Changing an antibody against a Pseudomonas carrier domain

The target was a carrier domain-containing protein from Pseudomonas, possibly just one domain of it. Its site spanned helices and adjoining loops, mixing hydrophobic side chains with polar and acidic ones. All structures and outcomes here came from computational predictions assessed at the interface, not from measurements.

Target sequence: MPVTREDIVDVIRKAKAIEAPDRLRPELSITEQGVDSLGLFSIVLAVQDAYGITNNDAEVDQLQTLDDLVAYANTHSA

Starting antibody variable domains: VH: EVQLQQSGPELEKPGASVKISCKASGYTFTSGEINWVKQSNGKSLEWIGNIYPSSGRTSYNQKFKGRATLTVDKSSSTAYMQLKSLTSEDSAVYYCARLRLLRLALIYWGQGTTLTVSS VL: DIQMTQSPASLSASVGETVTITCRASKNVNMLLAWYQQKQGKSPQLLVYNANKLAEGVPSRFSGSGSGTQFSLKINSLQPEDFGSYYCQHSLELPYTFGGGTKLEIK

Modelled complex:
């Protein structure tokens, strides 16, 4: 089953990685929307934990948007 | 390779301003924050602030707020730090450094810019 | 601001010895602690992140340990290229702060 934007938002909300994750514009940089590097770190960890992803390669450094996280989860959960 | 190239040494008088540049290459400039660090007397390290190149959003150490200004030029992949109202206590080496997300650590450092403030 | 207290401020050791540098945070910083090496006249370089993870290319004779408020950097079998200054730094919250540094001199 493909991972959706809503699935990623639900993961972030359940983990309490940041406040009000449903207000994030999925195509815009998360840090542009007022989330600092610690917040983005928490989001990535929550997604990795939810989908059993253990890869910490350079791919993670390029995750900037919710849509990037959706693609990331789909790539690694198949 | 990731590289942060800083502008050369500066000599200034008290009360002046200085602007130091930090040109990034080898990675997507908008992918992470640029941090600025002061090293006094070849030893003490102090965080000045950071900037997110994607938005221009900044945060400052309270010690430097009002005197330091961080900016970026996305078209040239260059970050800048301006420091005004200089005193002899501002004589130091200034570094720009990129934070790496999953490490939450400053993995890439510029070569440093020496600022000397003397009357 | 979180105070990072680093000790010792300086130490001398011979090649082949094992040294330990410590860092204490004034507040629980979890595992969000990094160690940097700075050789004379050079920029700091990352050695350890997340308290105990070695940065790429760092020799296995370096190791980090600790969590919360107490952290250590250990250098086994000291080599001539290991002399220089060492700094800890937390990344729990802004402002990031550094320890006062440890100057390691090799006899």

Numbering runs sequentially along each chain, and residues given without a heavy-chain or light-chain label belong to the target. Each mutant was built on, and compared with, the best design so far, called the current lead.

The first mutant changed heavy-chain leucine 104 to valine and light-chain leucine 32 to methionine. The former had packed against Ser37, Leu38 and Phe41, while the latter only grazed Leu38 and Phe41. It scored far below the starting design, with no reliable binding pose. Valine may have been too short for this patch, though either change could have been responsible.

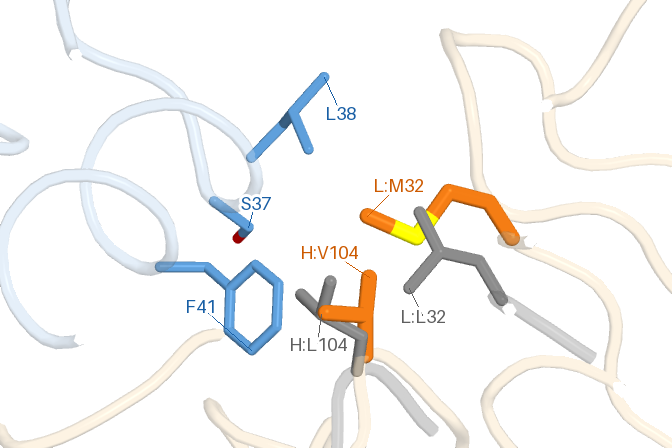
Heavy-chain leucine 104 to valine and light-chain leucine 32 to methionine near Ser37, Leu38 and Phe41, with old side chains gray, new ones orange and target residues blue. Dashes in these pictures mark polar contacts in a single prediction; the description keeps to bonds found in a majority of the models.

Heavy-chain leucine 102 to tyrosine altered a residue of CDR-H3, the third heavy-chain binding loop, that lay against Phe41, Val44, Asn56 and Val60. This mutant scored below the current lead. Its placement was uncertain, perhaps because the ring needed more room.

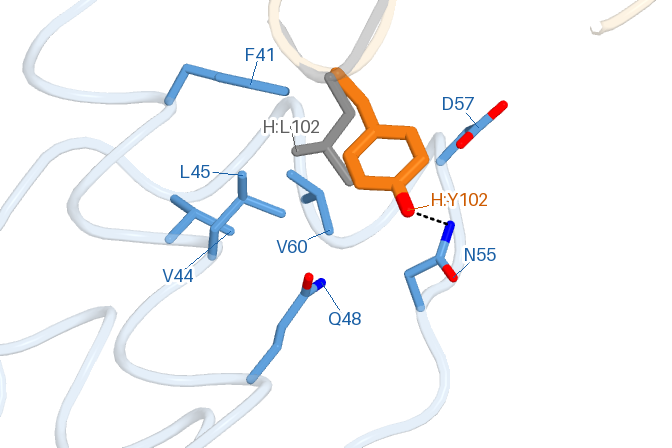
Heavy-chain leucine 102 to tyrosine, near Phe41, Val44 and Val60.

Next came heavy-chain isoleucine 107 to glycine with light-chain glutamate 93 to aspartate, neither at a position in steady contact with the target. The pair scored above the current lead and was kept. Both positions stayed out of contact, but heavy-chain Thr28 gained hydrogen bonds to Gln62, and heavy-chain Thr30 to Gln64. The loops may have settled differently, through either change.

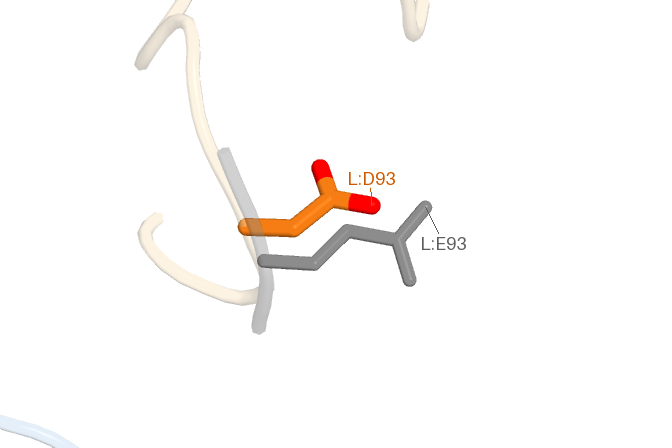
Light-chain glutamate 93 to aspartate, with no target residue close enough to draw.

Heavy-chain arginine 57 to lysine was paired with heavy-chain arginine 103 to serine. The first arginine had hydrogen-bonded to the backbone of Thr31 and Val35 and rested on Gly34; the second had no steady partner. Scoring above the current lead, this mutant replaced it. The lysine lost those contacts and the serine only brushed Asn56. However, heavy-chain Arg100 bonded to the Asn56 backbone, heavy-chain Leu101 reached Val44, and light-chain Leu32 packed on Phe41. Closer seating around CDR-H3 may have outweighed the losses, which included heavy-chain Ser31's bond to Asp61.

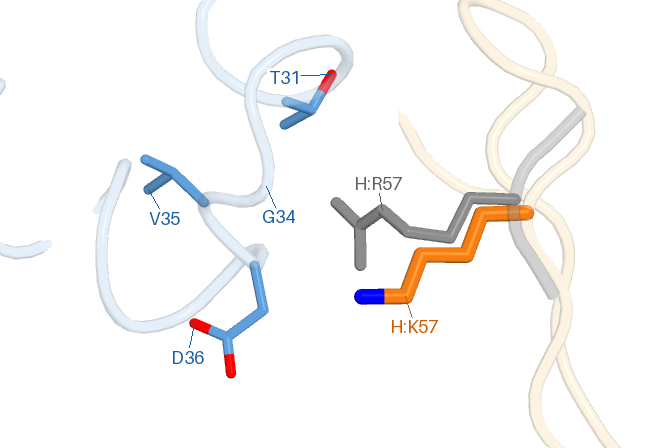
Heavy-chain arginine 57 to lysine, near Thr31, Gly34 and Val35.

Heavy-chain leucine 104 to threonine came with heavy-chain tyrosine 108 to asparagine. The leucine had covered Ser37, Leu38 and Phe41, and the tyrosine had skimmed Asp61. The result scored far below the current lead and could not be placed confidently. A short, polar threonine plausibly suited the hydrophobic patch poorly, although its effect was not isolated.

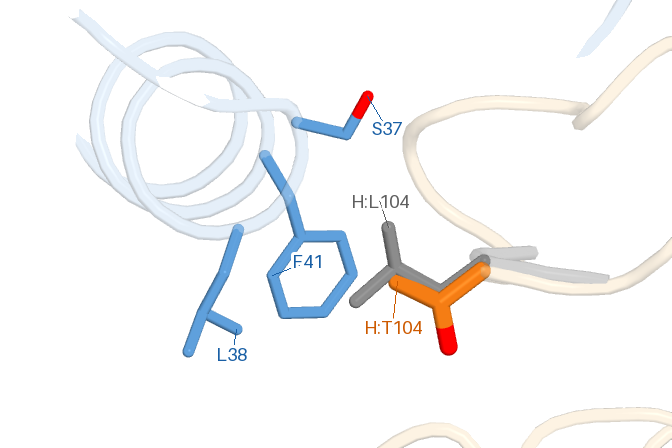
Heavy-chain leucine 104 to threonine, laid onto the earlier design's pose beside Ser37, Leu38 and Phe41.

Another mutant combined heavy-chain serine 55 to proline with light-chain tyrosine 49 to phenylalanine. The serine had rested on Glu32, and the tyrosine had hydrogen-bonded to Asn56. It scored far below the current lead. Proline still met Glu32, but phenylalanine, lacking a hydroxyl, lost Asn56, as did heavy-chain Arg100. Heavy-chain Ser54 switched its bond from Thr31 to Glu32. Either a stiffened loop or the missing hydroxyl could have contributed.

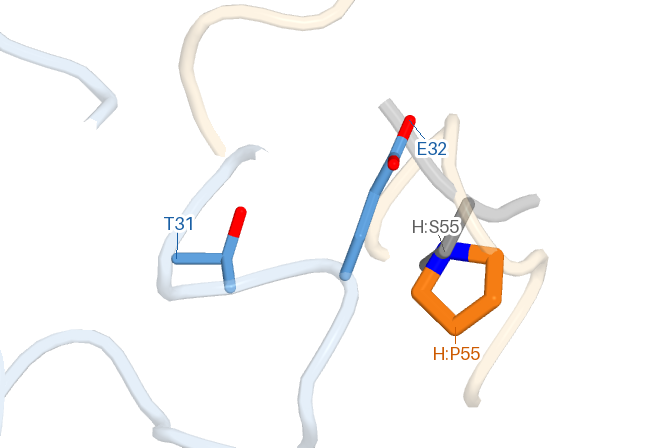
Heavy-chain serine 55 to proline, near Thr31 and Glu32.

Heavy-chain tyrosine 27 to threonine accompanied heavy-chain tyrosine 52 to lysine. The former had only grazed Gln62, whereas the latter packed on Thr31 and Asp36 and hydrogen-bonded to Ser37's side chain and backbone. Together they scored far below the current lead, leaving no dependable pose. Position 52 was the likelier cause, since flexible lysine lacks both a flat ring and a hydroxyl.

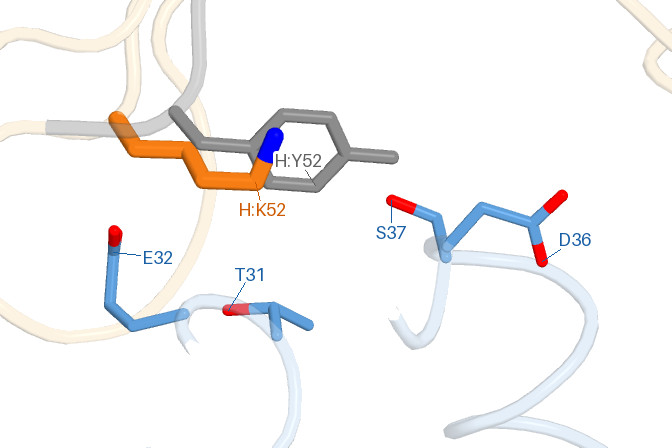
Heavy-chain tyrosine 52 to lysine, near Thr31, Asp36 and Ser37.

Heavy-chain arginine 98 to glutamate reversed the charge of a residue bonded to the Asp61 backbone. The mutant scored far below the current lead, and its pose was unresolved. Glutamate cannot donate that hydrogen bond and was probably repelled by the aspartate.

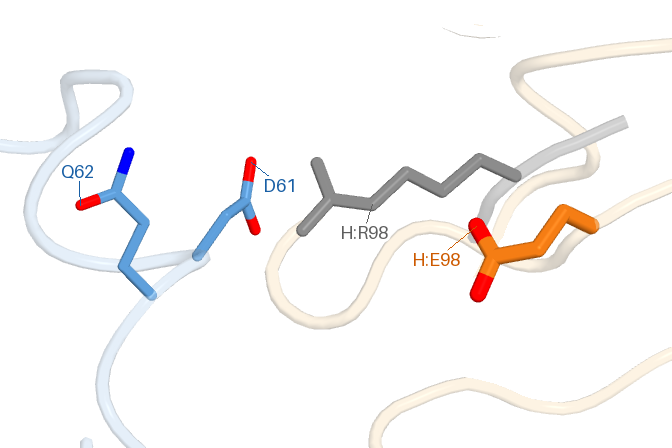
Heavy-chain arginine 98 to glutamate, near Asp61 and Gln62.

Heavy-chain leucine 104 to isoleucine and light-chain tyrosine 49 to phenylalanine then altered the packing on Ser37, Leu38 and Phe41 and the hydrogen-bonding partner of Asn56. This combination scored far below the current lead. Isoleucine retained only Phe41, and phenylalanine made no steady contact. CDR-H3 also lost contacts with Val44 and Asn56, though heavy-chain Arg98 gained a salt bridge to Asp61. Isoleucine branches nearer the backbone than leucine, so shape may have mattered, but the phenylalanine confounded the comparison.

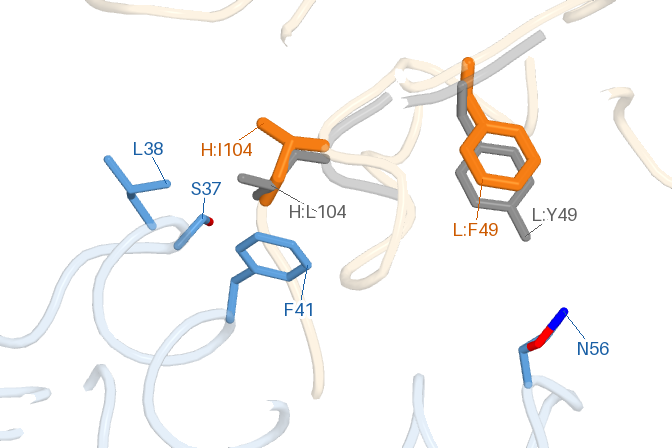
Heavy-chain leucine 104 to isoleucine and light-chain tyrosine 49 to phenylalanine, near Ser37, Leu38, Phe41 and Asn56.

Heavy-chain tyrosine 52 to histidine put a smaller ring where tyrosine had met Thr31, Asp36 and Ser37. It scored far below the current lead, without a trustworthy pose. Histidine probably could not reach as far as the tyrosine hydroxyl to bond with Ser37.

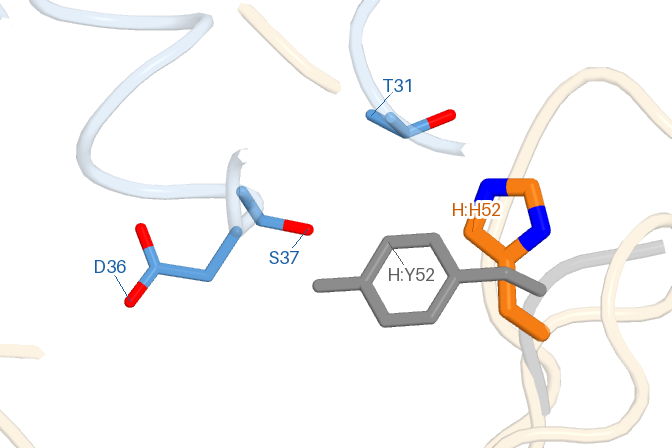
Heavy-chain tyrosine 52 to histidine, near Thr31, Asp36 and Ser37.

Heavy-chain arginine 100 to tyrosine replaced a residue that packed and formed a salt bridge with Asp61 and bonded to the Asn56 backbone. This mutant scored far below the current lead. Tyrosine kept only the packing, and heavy-chain Arg98 traded its backbone bond for a salt bridge to Asp61. Contacts with Gln62 and Gln64 also thinned. Positive charge at position 100 itself seemed to matter.

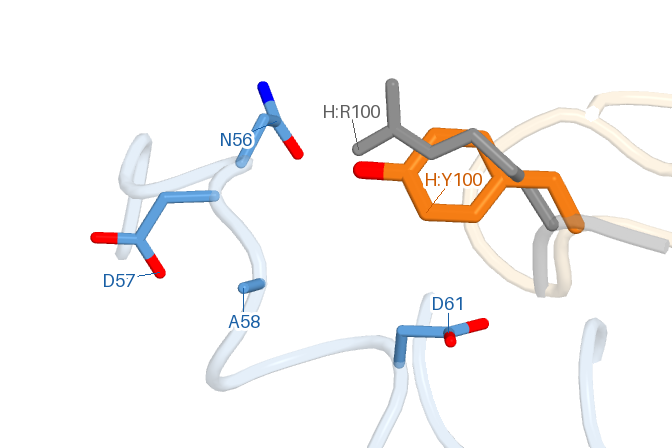
Heavy-chain arginine 100 to tyrosine, near Asn56, Asp57 and Asp61.

Heavy-chain tyrosine 52 to histidine, at the Thr31, Asp36 and Ser37 contact, was also tried with heavy-chain serine 54 to alanine, where serine had bonded to Thr31. The pair scored far below the current lead and gave no credible pose. Histidine alone had done likewise, so little could be learned about the alanine.

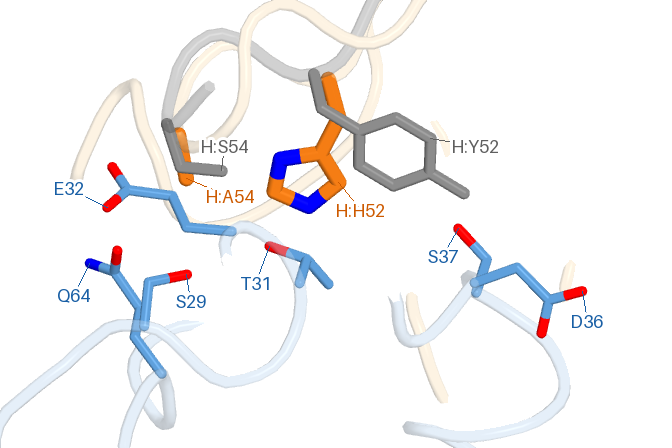
Heavy-chain tyrosine 52 to histidine and serine 54 to alanine, near Thr31, Glu32, Asp36 and Ser37.

Heavy-chain isoleucine 34 to leucine involved a residue with no steady target contact. The mutant scored above the current lead and was carried forward. Leucine made no contact either, but heavy-chain Ser54 now packed on Glu32. Repacking within the antibody may have helped; the contacts explained little.

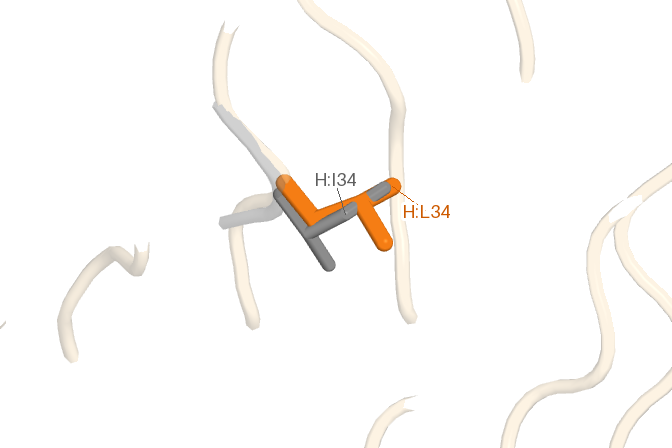
Heavy-chain isoleucine 34 to leucine, with no target residue close enough to draw.

Heavy-chain leucine 99 to histidine changed a residue that only brushed Ser37. It scored far below the current lead, with no convincing pose. So light a contact did not explain this, though the leucine may have supported the shape of CDR-H3.

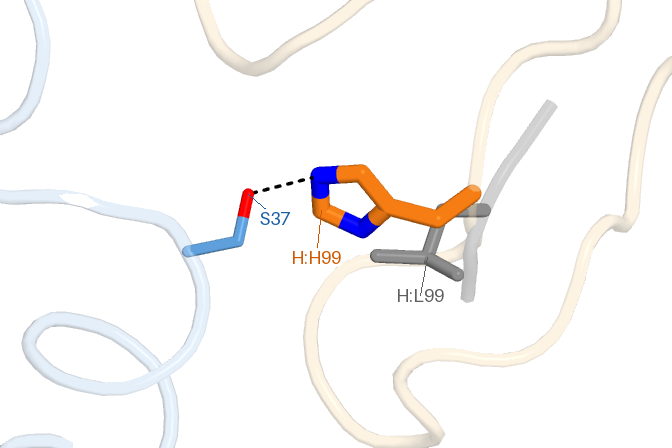
Heavy-chain leucine 99 to histidine, near Ser37.

Heavy-chain serine 31 to arginine was joined by heavy-chain leucine 102 to phenylalanine. The serine had packed on Gln62 and Gln64, and the leucine on Phe41, Val44, Leu45, Asn56 and Val60. This mutant scored far below the current lead. Arginine kept only Gln64, and heavy-chain Thr28 and Thr30 lost their glutamine bonds. Phenylalanine met Asn56, Asp57 and Val60 but left Phe41, Val44 and Leu45. Either larger side chain may have crowded the interface.

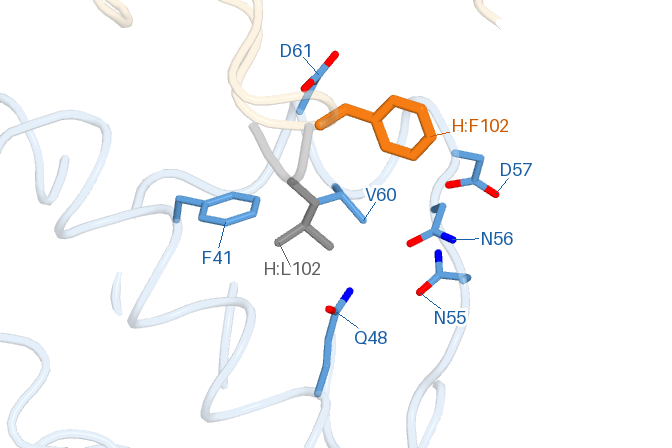
Heavy-chain leucine 102 to phenylalanine, near Phe41, Asn56, Asp57 and Val60.

Heavy-chain leucine 102 to serine put a small polar residue at that same contact with Phe41, Val44, Leu45, Asn56 and Val60. It scored above the current lead and took its place. Serine still packed on Asn56 and Val60, bonded through its backbone to Asn56 and Asp61, and added a side-chain bond to Asp61. Heavy-chain Leu101 reached Val60. This closer polar fit apparently outweighed the lost hydrophobic packing and the lost bonds from heavy-chain Ser54 to Thr31 and from heavy-chain Arg100 and light-chain Tyr49 to Asn56.

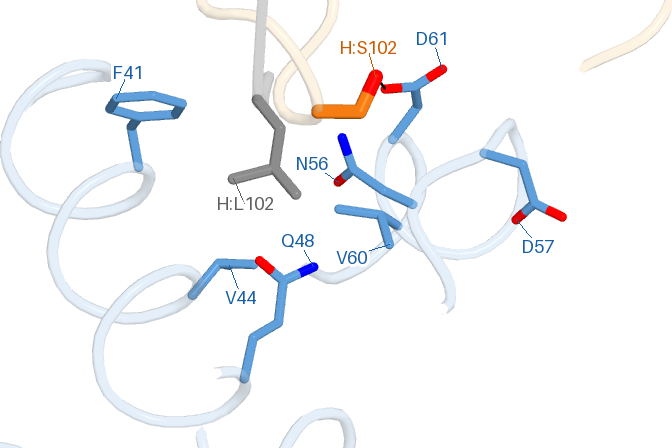
Heavy-chain leucine 102 to serine, near Phe41, Asn56, Val60 and Asp61.

Heavy-chain arginine 98 to lysine and heavy-chain leucine 104 to valine altered the bond to the Asp61 backbone and the packing on Ser37, Leu38 and Phe41. The mutant scored below the current lead. Lysine had no steady contact and valine touched only Phe41. Both kept their general chemistry, so lost reach at either position may have been the cost.

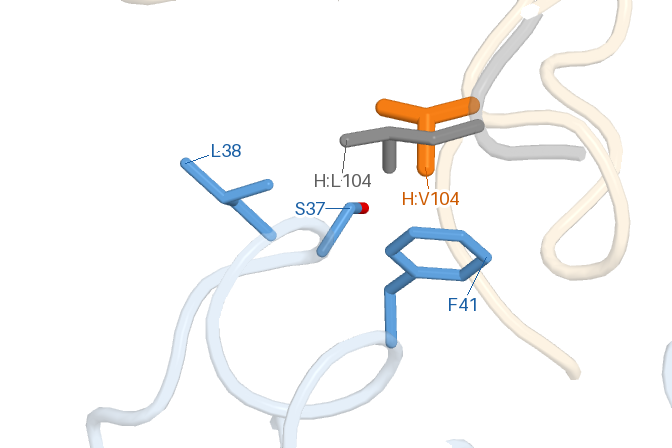
Heavy-chain leucine 104 to valine, near Ser37, Leu38 and Phe41.

Heavy-chain serine 102 to leucine was combined with heavy-chain serine 103 to glycine. The first serine had bonded to Asn56 and Asp61, and the second had grazed Phe41. They scored far below the current lead. Leucine packed on Phe41, Asn56 and Val60 without serine's hydrogen bonds, and heavy-chain Leu101 lost Val60, although bonds to Thr31 and Asn56 returned elsewhere. This fitted a preference for serine at 102, though glycine, still grazing Phe41, may also have loosened the loop.

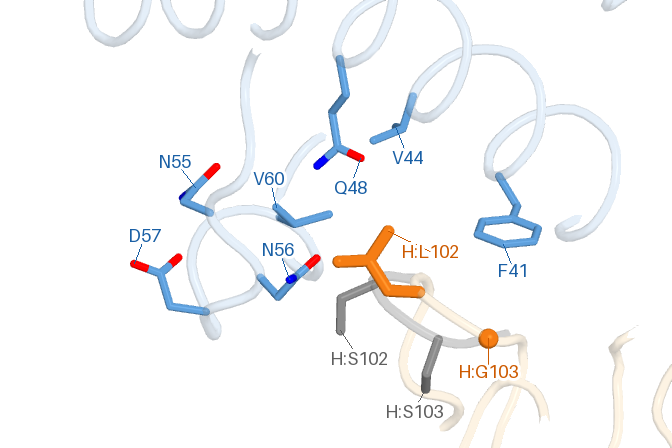
Heavy-chain serine 102 to leucine and serine 103 to glycine, near Phe41, Asn56 and Val60.

The best design overall carried heavy-chain Leu34, Lys57, Ser102, Ser103 and Gly107 with light-chain Asp93. It scored far above the start, and its interface was predicted with confidence.

Final sequences: VH: EVQLQQSGPELEKPGASVKISCKASGYTFTSGELNWVKQSNGKSLEWIGNIYPSSGKTSYNQKFKGRATLTVDKSSSTAYMQLKSLTSEDSAVYYCARLRLSSLALGYWGQGTTLTVSS VL: DIQMTQSPASLSASVGETVTITCRASKNVNMLLAWYQQKQGKSPQLLVYNANKLAEGVPSRFSGSGSGTQFSLKINSLQPEDFGSYYCQHSLDLPYTFGGGTKLEIK

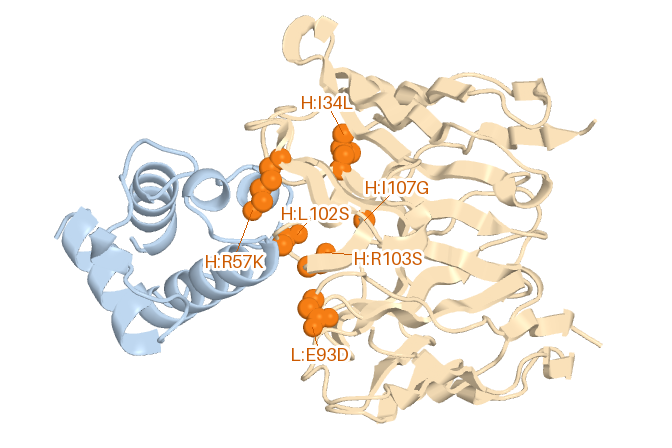
The whole final complex, with the target pale blue, the antibody pale orange and side chains differing from the start as orange spheres.

The predictions favored an interface carried mainly by the heavy chain. The target's hydrophobic patch suited heavy-chain Leu101 on Leu40, Phe41, Val44 and Val60, and heavy-chain Leu104 on Leu38 and Phe41. Asp61 suited arginines at heavy-chain 98 and 100, plus a small hydrogen-bonding residue at heavy-chain 102 that also reached Asn56. Ser37 was held by heavy-chain Tyr52 and Glu33. At the edges, small polar residues served: heavy-chain Thr28 and Ser31 near Gln62 and Gln64, and heavy-chain Ser54 and Ser55 on Glu32.

On the heavy chain, the predictions argued against aromatic rings at 102, glutamate at 98, histidine at 99, and replacing Tyr52 or Arg100. They also disfavored valine, threonine or isoleucine at heavy-chain 104 and phenylalanine at light-chain 49, though these were only tried alongside other changes.